Designing a Helical Minibinder for a Bacteroidota Redoxin Domain

A phenylalanine in a loop of the target, a redoxin domain-containing protein from Bacteroidota, offered an aromatic ring for a binder to gather around. Other loops and several lysines made up much of the surrounding site. All structures and binding changes described here were computed, and none was observed in an experiment.

Target sequence: MKTSLLILFICFSHMMPTSEVCAKKIILDKKKDFAVLSNYLSTQHNIKLNSDSTLIIMFSAFNCKGCVSNSINNIKKLITEFNKNIIVVSSNSTIKEEMFNKKISFYIDSEKKVDKLKFNIVNVGFFLTYKNELVKTFILNKEGDKESITTFLNK

Starting minibinder: HLSDEEQKEILRIILEILDKEMDIVEKMMEIVMDADDNAPPGDSEEDKQLRKRMHADLQDILAFIKQRIIIVDRLLDL

Backbone model:
């Protein structure tokens, strides 16, 4: 019964802009999202998240050079302001550790699996973890949303 | 009318279609990115902005497809 209505909803959403409210409620499963994130880091990079605050930034293989260059300064500012663990993962070879003015834990996603994770990352994803929980998530997919990078931690 | 298993089978078909759409858009994005990397010297600013706009539009479509894949995948877990 409910599944039939949801099939119609998905077909309707495919033909029209998605309902942001309905999509947010279904996508926001913090336990499932943390499991996806921690399994990726563990299996691909042998990283175990600890109980301390960790900022995780993931770059899609398909990020736009011009779009990312406009956002990279905001990302650098976020990295500078965060004083705990920082992990950066990139599927895109144009993103390099030297771009950041700070020593960070930088990992190359050589198999391009960031884009296969159950997140809608097409540019950059931001995750804050604490005590083995996903505290905050921000998926930057549109250039107009880049101002949220600098306020991510304050929300 | 449809049983729970029949509804899930329809969702699996939709997921397969979405996965194929994602692959097509990713290939289109690779073509646009390669064209931008191999653009001839002396390109006008207008041509450069057109390629950036095409890339951004494909990213919007891809994000839309990925959002639907997440929704269908979670519906199958119910």
């Amino acid at each position: 019964m409910k599944t039939s209505l949801l099939i119609l909803f998905i077909c309707f959403s495919h033909m029209m802009p998605t309902s942001e409210v309905c999509a947010k409620k279904i996508i926001l499963d913090k336990k499932k999202d943390f499991a996806v994130l921690s399994n990726y880091l563990s299996t691909q990079h042998n990283i175990k998240l600890n109980s301390d605050s960790t900022l995780i930034i993931m770059f899609s293989a398909f990020n736009c050079k011009g779009c990312v260059s406009n956002s990279i300064n905001n990302i650098k500012k976020l990295i500078t302001e965060f004083n705990k663990n920082i992990i950066v993962v990139s599927s895109n070879s144009t993103i390099k550790e030297e771009m950041f003015n700070k020593k960070i834990s930088f990992y190359i996603d050589s198999e391009k699996k960031v884009d296969k994770l159950k997140f809608n990352i097409v540019n950059v994803g931001f995750f804050l973890t604490y005590k083995n929980e996903l505290v905050k998530t921000f998926i930057l997919n549109k250039e107009g949303d880049k101002e949220s990078i600098t306020t991510f931690l304050n929300k | 009318h449809l049983s729970d298993e029949e509804q899930k089978e329809i969702l699996r078909i939709i997921l397969e279609i979405l996965d194929k759409e994602m692959d097509i858009v990713e290939k289109m994005m690779e073509i646009v990115m390669d064209a931008d990397d191999n653009a001839p010297p002396g390109d006008s600013e207008e041509d450069k902005q057109l390629r950036k706009r095409m890339h951004a539009d494909l990213q919007d479509i891809l994000a839309f497809i990925k959002q639907r894949i997440i929704i269908v995948d979670r519906l199958l877990d119910l």

The binder's first helix laid E26, M29 and M33 against that phenylalanine, target F62. On the second helix, H55, Q59, K66 and R74 hydrogen-bonded to the target's backbone. Substitutions were always in the binder, and each variant was compared with the template, the best design up to that point.

I10L/H55M/R74L was predicted to bind far more weakly. H55 had hydrogen-bonded to the backbone of target F62, while R74 had bonded to the backbone of target I26 and I27 and formed a salt bridge with D33. Methionine and leucine side chains cannot donate such bonds, and neither kept a steady contact as the binder shifted. These losses probably mattered more than the change at position 10, which lay clear of the target.

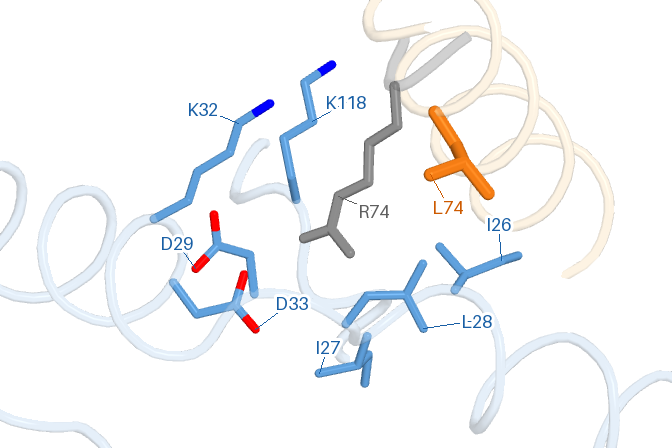
R74L near target I26, I27, K32 and D33, with the old side chain gray, the new one orange and target residues blue. In every panel, a dashed line is a polar contact in that particular model; the discussion ignores those that don't recur across predictions.

K66Y/I71G/L75F was expected to reduce affinity sharply. Y66 still lay against the target, but lacked the lysine's salt bridge to target D115 and its hydrogen bonds to the backbone of D115 and I121. G71 gave up contact with target A23, and glycine also tends to destabilize helices. The binder moved, and a new contact between F75 and target V21 evidently did not compensate.

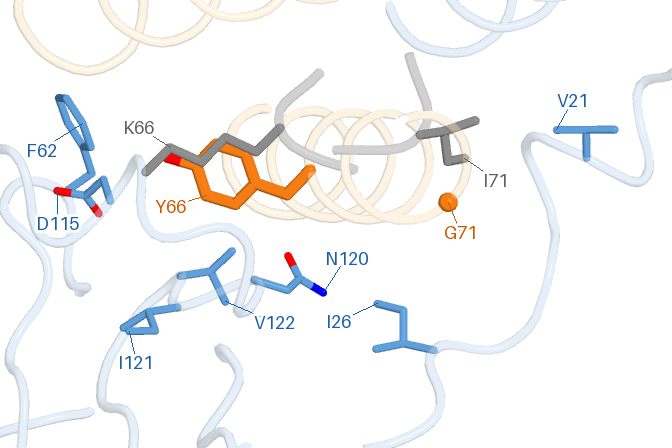
K66Y and I71G with target V21, D115, N120, I121 and V122.

L11F/D23N left predicted binding essentially unchanged. Neither residue at position 11 touched the target steadily. N23 hydrogen-bonded to target K116, which the aspartate had only grazed, but this brought no net benefit, and the starting design remained the template.

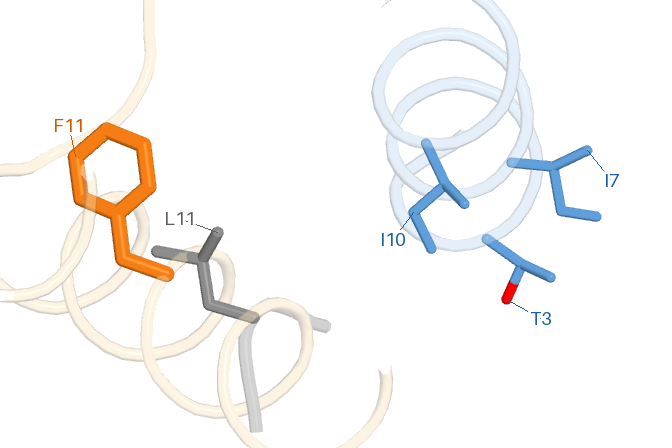
L11F beside target T3, I7 and I10.

M22R/A63E/Q67L was predicted to improve binding. Where A63 had rested on target V122, the longer, polar glutamate reached target N141 and hydrogen-bonded to it. R22 lay against target K116 despite their like charges, and L67 lost the glutamine's bond to target T18. The binder also settled into a new position, in which its E30 paired with target K112 and its I69 met target K118. The gain could not be assigned to any one substitution, and all three were carried forward in the new template.

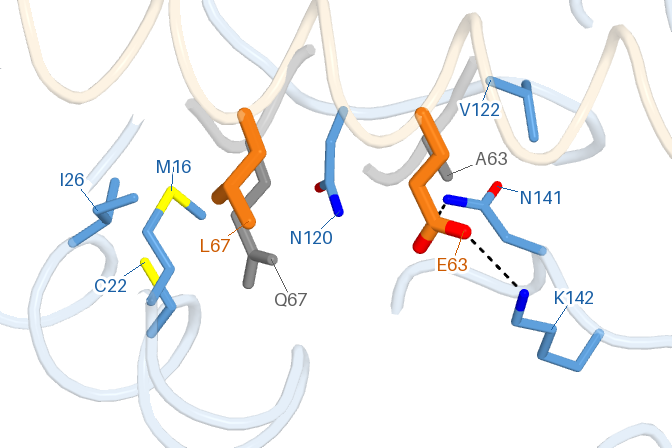
A63E and Q67L with target M16, N120, V122, N141 and K142.

L2Y/L18Y made no appreciable difference to predicted affinity and was not retained. Position 2 only brushed the target's N-terminus with either side chain. Y18 lost the leucine's contact with target F12, which suggested that this contact contributed little.

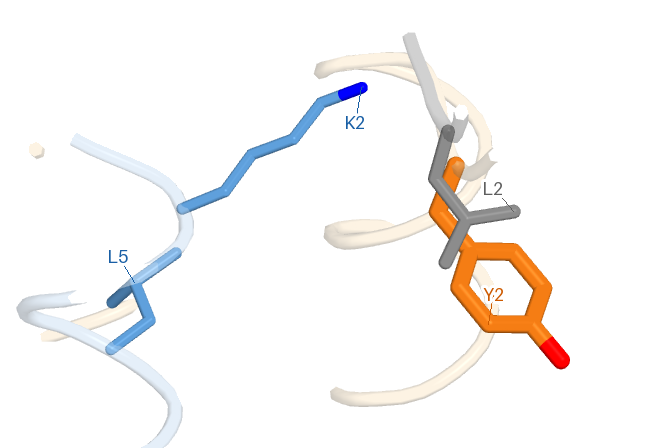
L2Y near target K2 and L5.

R22Y/D77K was predicted to impair binding severely, and no reliable complex could be modelled. In the template, D77 formed a salt bridge with target K32, so a lysine there would have exchanged attraction for repulsion. This was a plausible cause, although the effect of removing R22 from beside target K116 could not be separated from it.

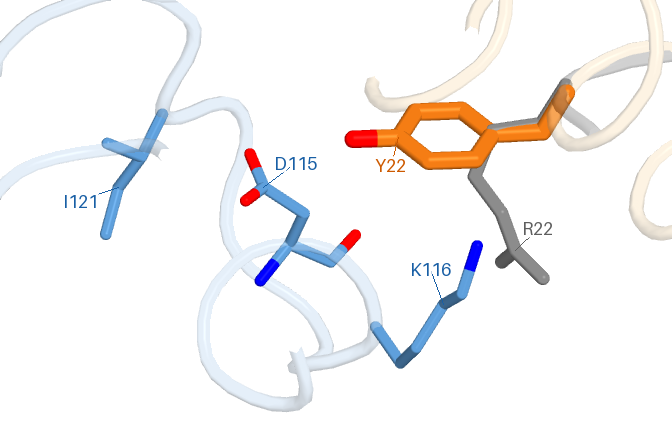
R22Y laid onto the template's pose, with target D115, K116 and I121.

For R22E/E30D, a large reduction in affinity was expected, again without a trustworthy structure. Glutamate at position 22 might have seemed a good partner for target K116, but it would also have been near target D115. Meanwhile, E30 had both touched target F62 and paired with K112. Aspartate keeps the charge but is one methylene shorter, and may have been unable to do both.

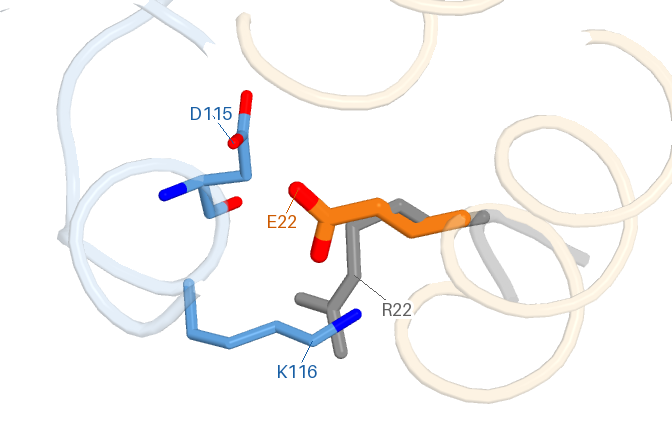
R22E superimposed on the template's pose beside target D115 and K116.

H1A/R68M was predicted to bind about as well as the template, which stayed in place. The slight contacts of H1 with the target's N-terminus disappeared, as did the contact of R68 with target F12. Like L18, these residues appeared to add little.

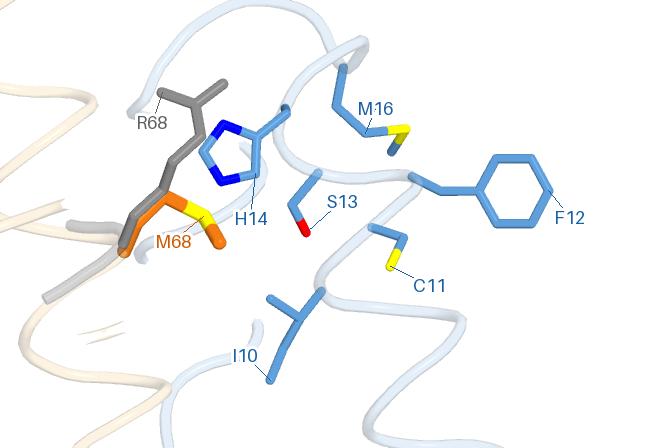
R68M with target F12, S13, H14 and M16.

Q7L/R22Y/E63Y was predicted to diminish binding. Y63 spread across target N120, V122 and N141 but lost the glutamate's hydrogen bond to N141. L7 met target L5 and Y22 bonded to the backbone of target D115, while binder D23 lost its salt bridge to target K116. The added nonpolar contact apparently did not repay the polar losses. Because this complex could be modelled with Y22, suspicion for the earlier R22Y/D77K result fell more heavily on D77K.

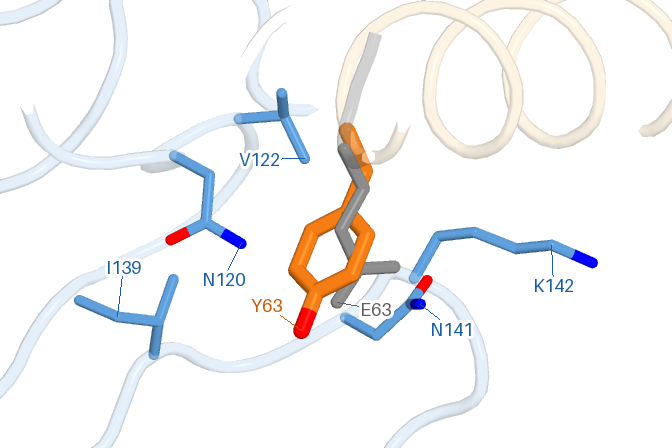
E63Y among target N120, V122, N141 and K142.

With L18Y/L67R/I70V, the binder was predicted to bind more weakly. L18Y had been tolerated before, which pointed toward the other substitutions. R67 only skimmed target N120, and V70 touched the same target residues as the larger isoleucine, K118, F119 and N120. These local contacts explained little, but farther away binder M33 and H55 lost their interactions with target F62, and D37 parted from target K65.

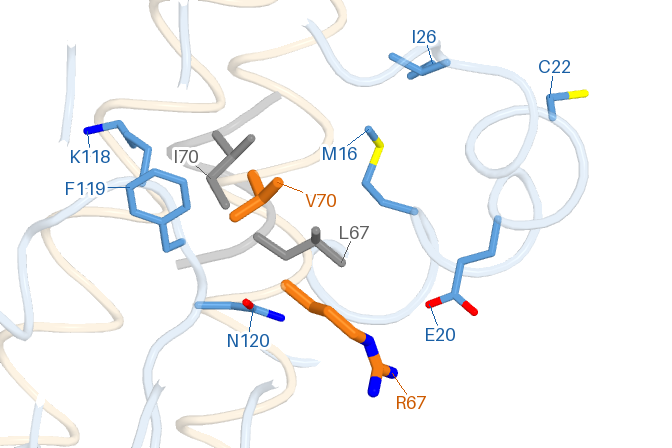
I70V and L67R with target M16, K118, F119 and N120.

E26D/E30D/K66R was expected to reduce affinity greatly, and its placement on the target was uncertain. Every charge was conserved, but the geometry was not. Both glutamates had lain against target F62 while reaching a lysine, E26 to K116 and E30 to K112, and aspartates may have fallen short. Arginine's broad guanidinium group may also have fitted poorly where K66 met target D115 and the I121 backbone.

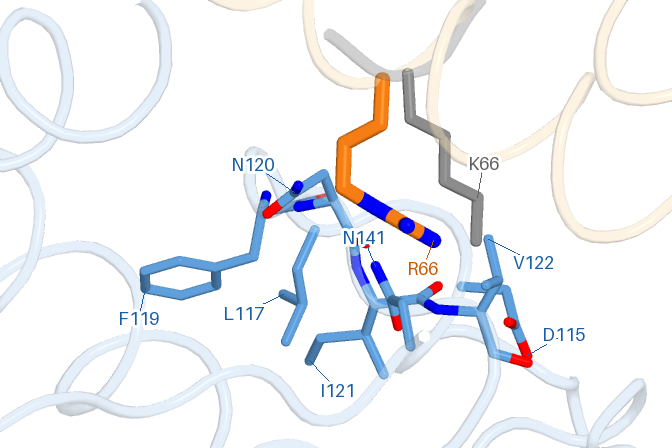
K66R overlaid on the template's pose, with target D115, N120, I121 and V122.

I14M/M33Q/D37E was predicted to bind much more weakly. M33 had given target F62 a flexible, nonpolar partner, whereas the polar Q33 hardly touched that loop. E37 kept the aspartate's charge but not its salt bridge to target K65, and binder H55 lost its bond to the F62 backbone. M14 merely traded target F12 for F9, so a loosened hold on the F62 loop was the likelier explanation.

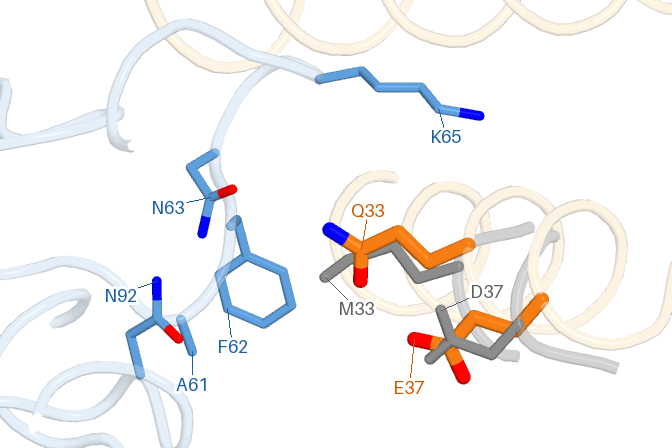
M33Q and D37E facing target A61, F62, N63 and K65.

H1N/R74H was predicted to impair binding. R74 had lain along target K32 and formed a salt bridge with D33. Histidine, shorter and mostly uncharged, lost the bridge and scarcely reached K32. Since position 1 had already tolerated alanine, R74H was probably responsible, in keeping with the earlier result for the variant carrying R74L.

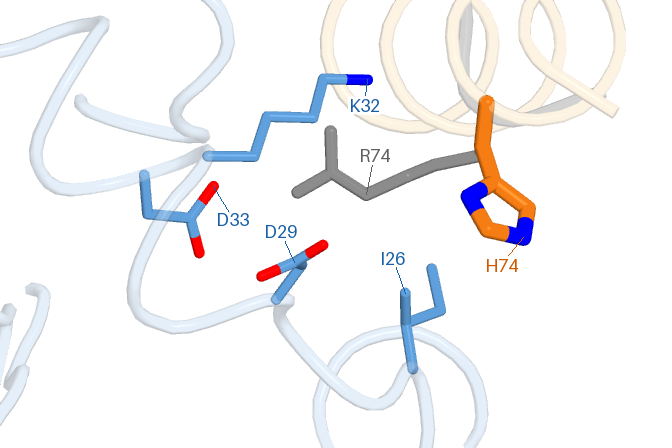
R74H near target I26, D29, K32 and D33.

A steep fall in affinity was expected for I10M/E26D/K66E, which yielded no dependable model of the complex. K66E put a negative charge where the lysine had paired with target D115, and removed the donor for the nearby backbone hydrogen bonds. That mismatch offered the clearest rationale, though E26D again shortened a side chain beside target F62, and I10M altered a residue touching target L5.

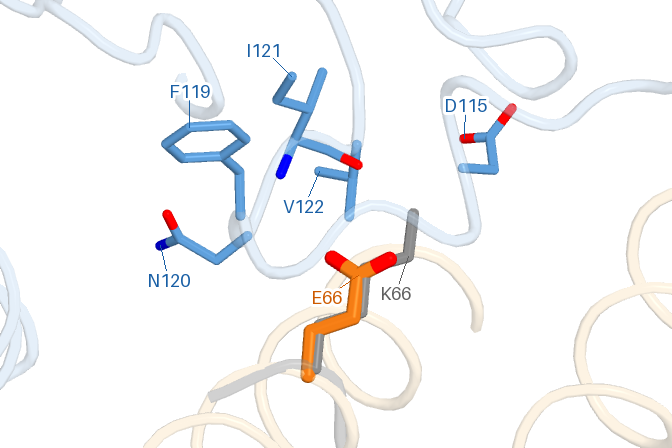
K66E placed on the template's pose, with target D115, F119, N120 and I121.

M33Y/L67M/R68I was predicted to diminish binding substantially. Y33 hydrogen-bonded to the backbone of target N63 but gave up the methionine's contact with F62. The binder shifted, and its H55 again lost the bond to the F62 backbone. Position 67 remained marginal, and losing the R68 contact had been tolerated before, so the rigid ring at position 33 was the most likely source of disruption.

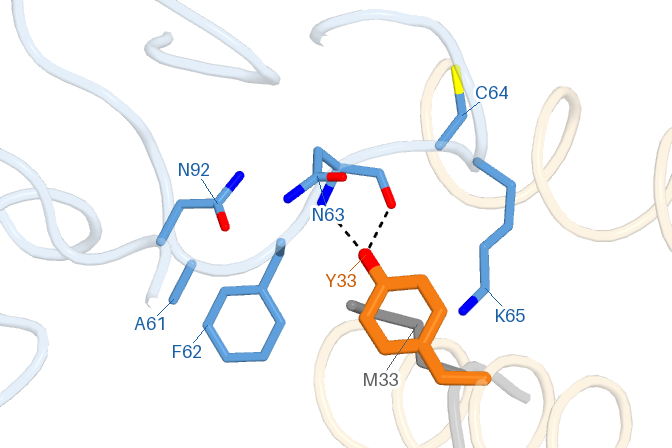
M33Y against target F62, N63, C64 and K65.

D23W/E30K was predicted to bind far more weakly, with no credible bound arrangement. In the template, D23 paired with target K116 and E30 with target K112. The variant removed both acids and would have set a lysine opposite K112, so lost charge complementarity was a reasonable inference.

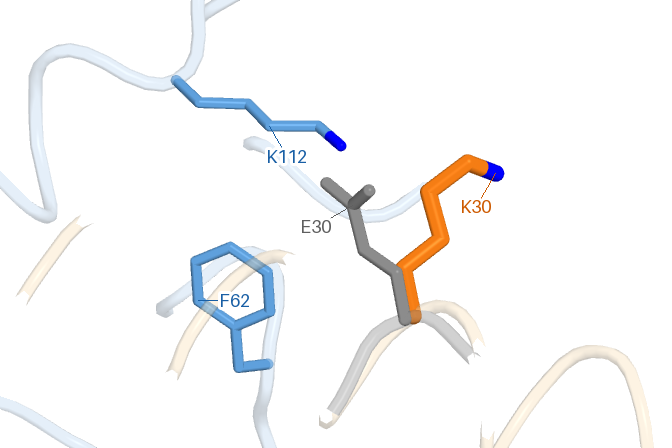
E30K mapped onto the template's pose, next to target F62 and K112.

E63T/I70R was expected to reduce affinity. Threonine appeared too short to keep the hydrogen bond to target N141. R70 formed a salt bridge with target D33 and bonded to the backbone of I27 and K118, but abandoned the isoleucine's close fit against target K118, F119 and N120. The new polar contacts seemed not to make up for what the two positions had lost.

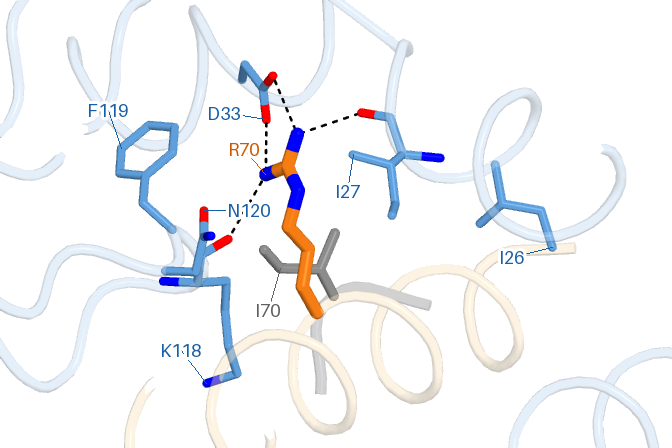
I70R with target I27, D33, K118, F119 and N120.

E26F/L78Q was predicted to boost binding. Position 78 had no steady contact before or after, so E26F probably accounted for the gain. E26 had paired with target K116 but also sat near the like-charged D115. Phenylalanine removed that repulsion and laid a ring against target F62, D115 and K116. This apparently outweighed the loss of the K116 salt bridges from both E26 and D23, and the variant became the template.

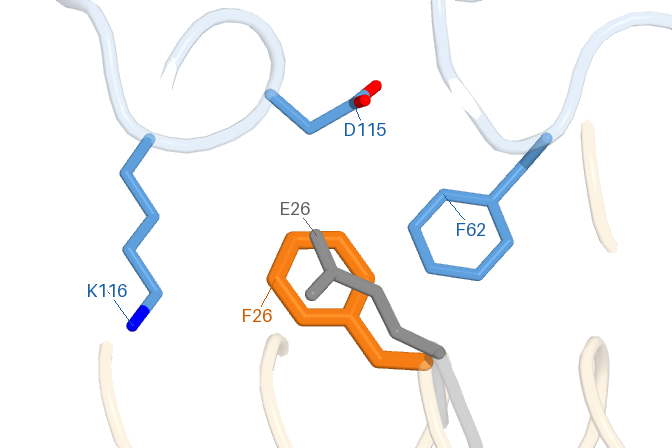
E26F with target F62, D115 and K116.

The best design overall thus carried M22R/E26F/A63E/Q67L/L78Q. It was predicted to bind far more tightly than the starting design, and its interface was modelled with confidence.

Final minibinder: HLSDEEQKEILRIILEILDKERDIVFKMMEIVMDADDNAPPGDSEEDKQLRKRMHADLQDILEFIKLRIIIVDRLLDQ

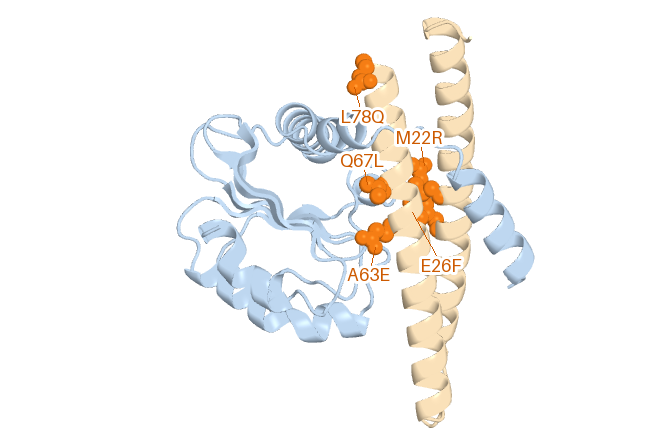
The final complex, with the target pale blue, the binder pale orange and side chains that differ from the start as orange spheres.

For this target, the predictions favored surrounding F62 with largely nonpolar contact: phenylalanine at binder position 26, methionines at 29 and 33, and the stem of a glutamate at 30 that also reached target K112. They favored backbone hydrogen bonds from binder H55, Q59, K66 and R74, with K66 and R74 also pairing with target D115 and D33. Isoleucine suited position 70, against target K118 to N120. Glutamate suited position 63, where it met target N141 and, in the final design, K142, while aspartates at 37 and 77 matched target K65 and K32.

The predictions disfavored variants that reversed charges at binder positions 30, 66 or 77, shortened the acids at 26 or 30, put glutamine or tyrosine at 33, or replaced H55, K66 or R74. Because substitutions came in groups, each of these preferences remained an inference. Positions 1, 2, 11, 18 and 68 tolerated change without a predicted gain. Near the center of the site, side-chain length and shape appeared to matter as much as charge.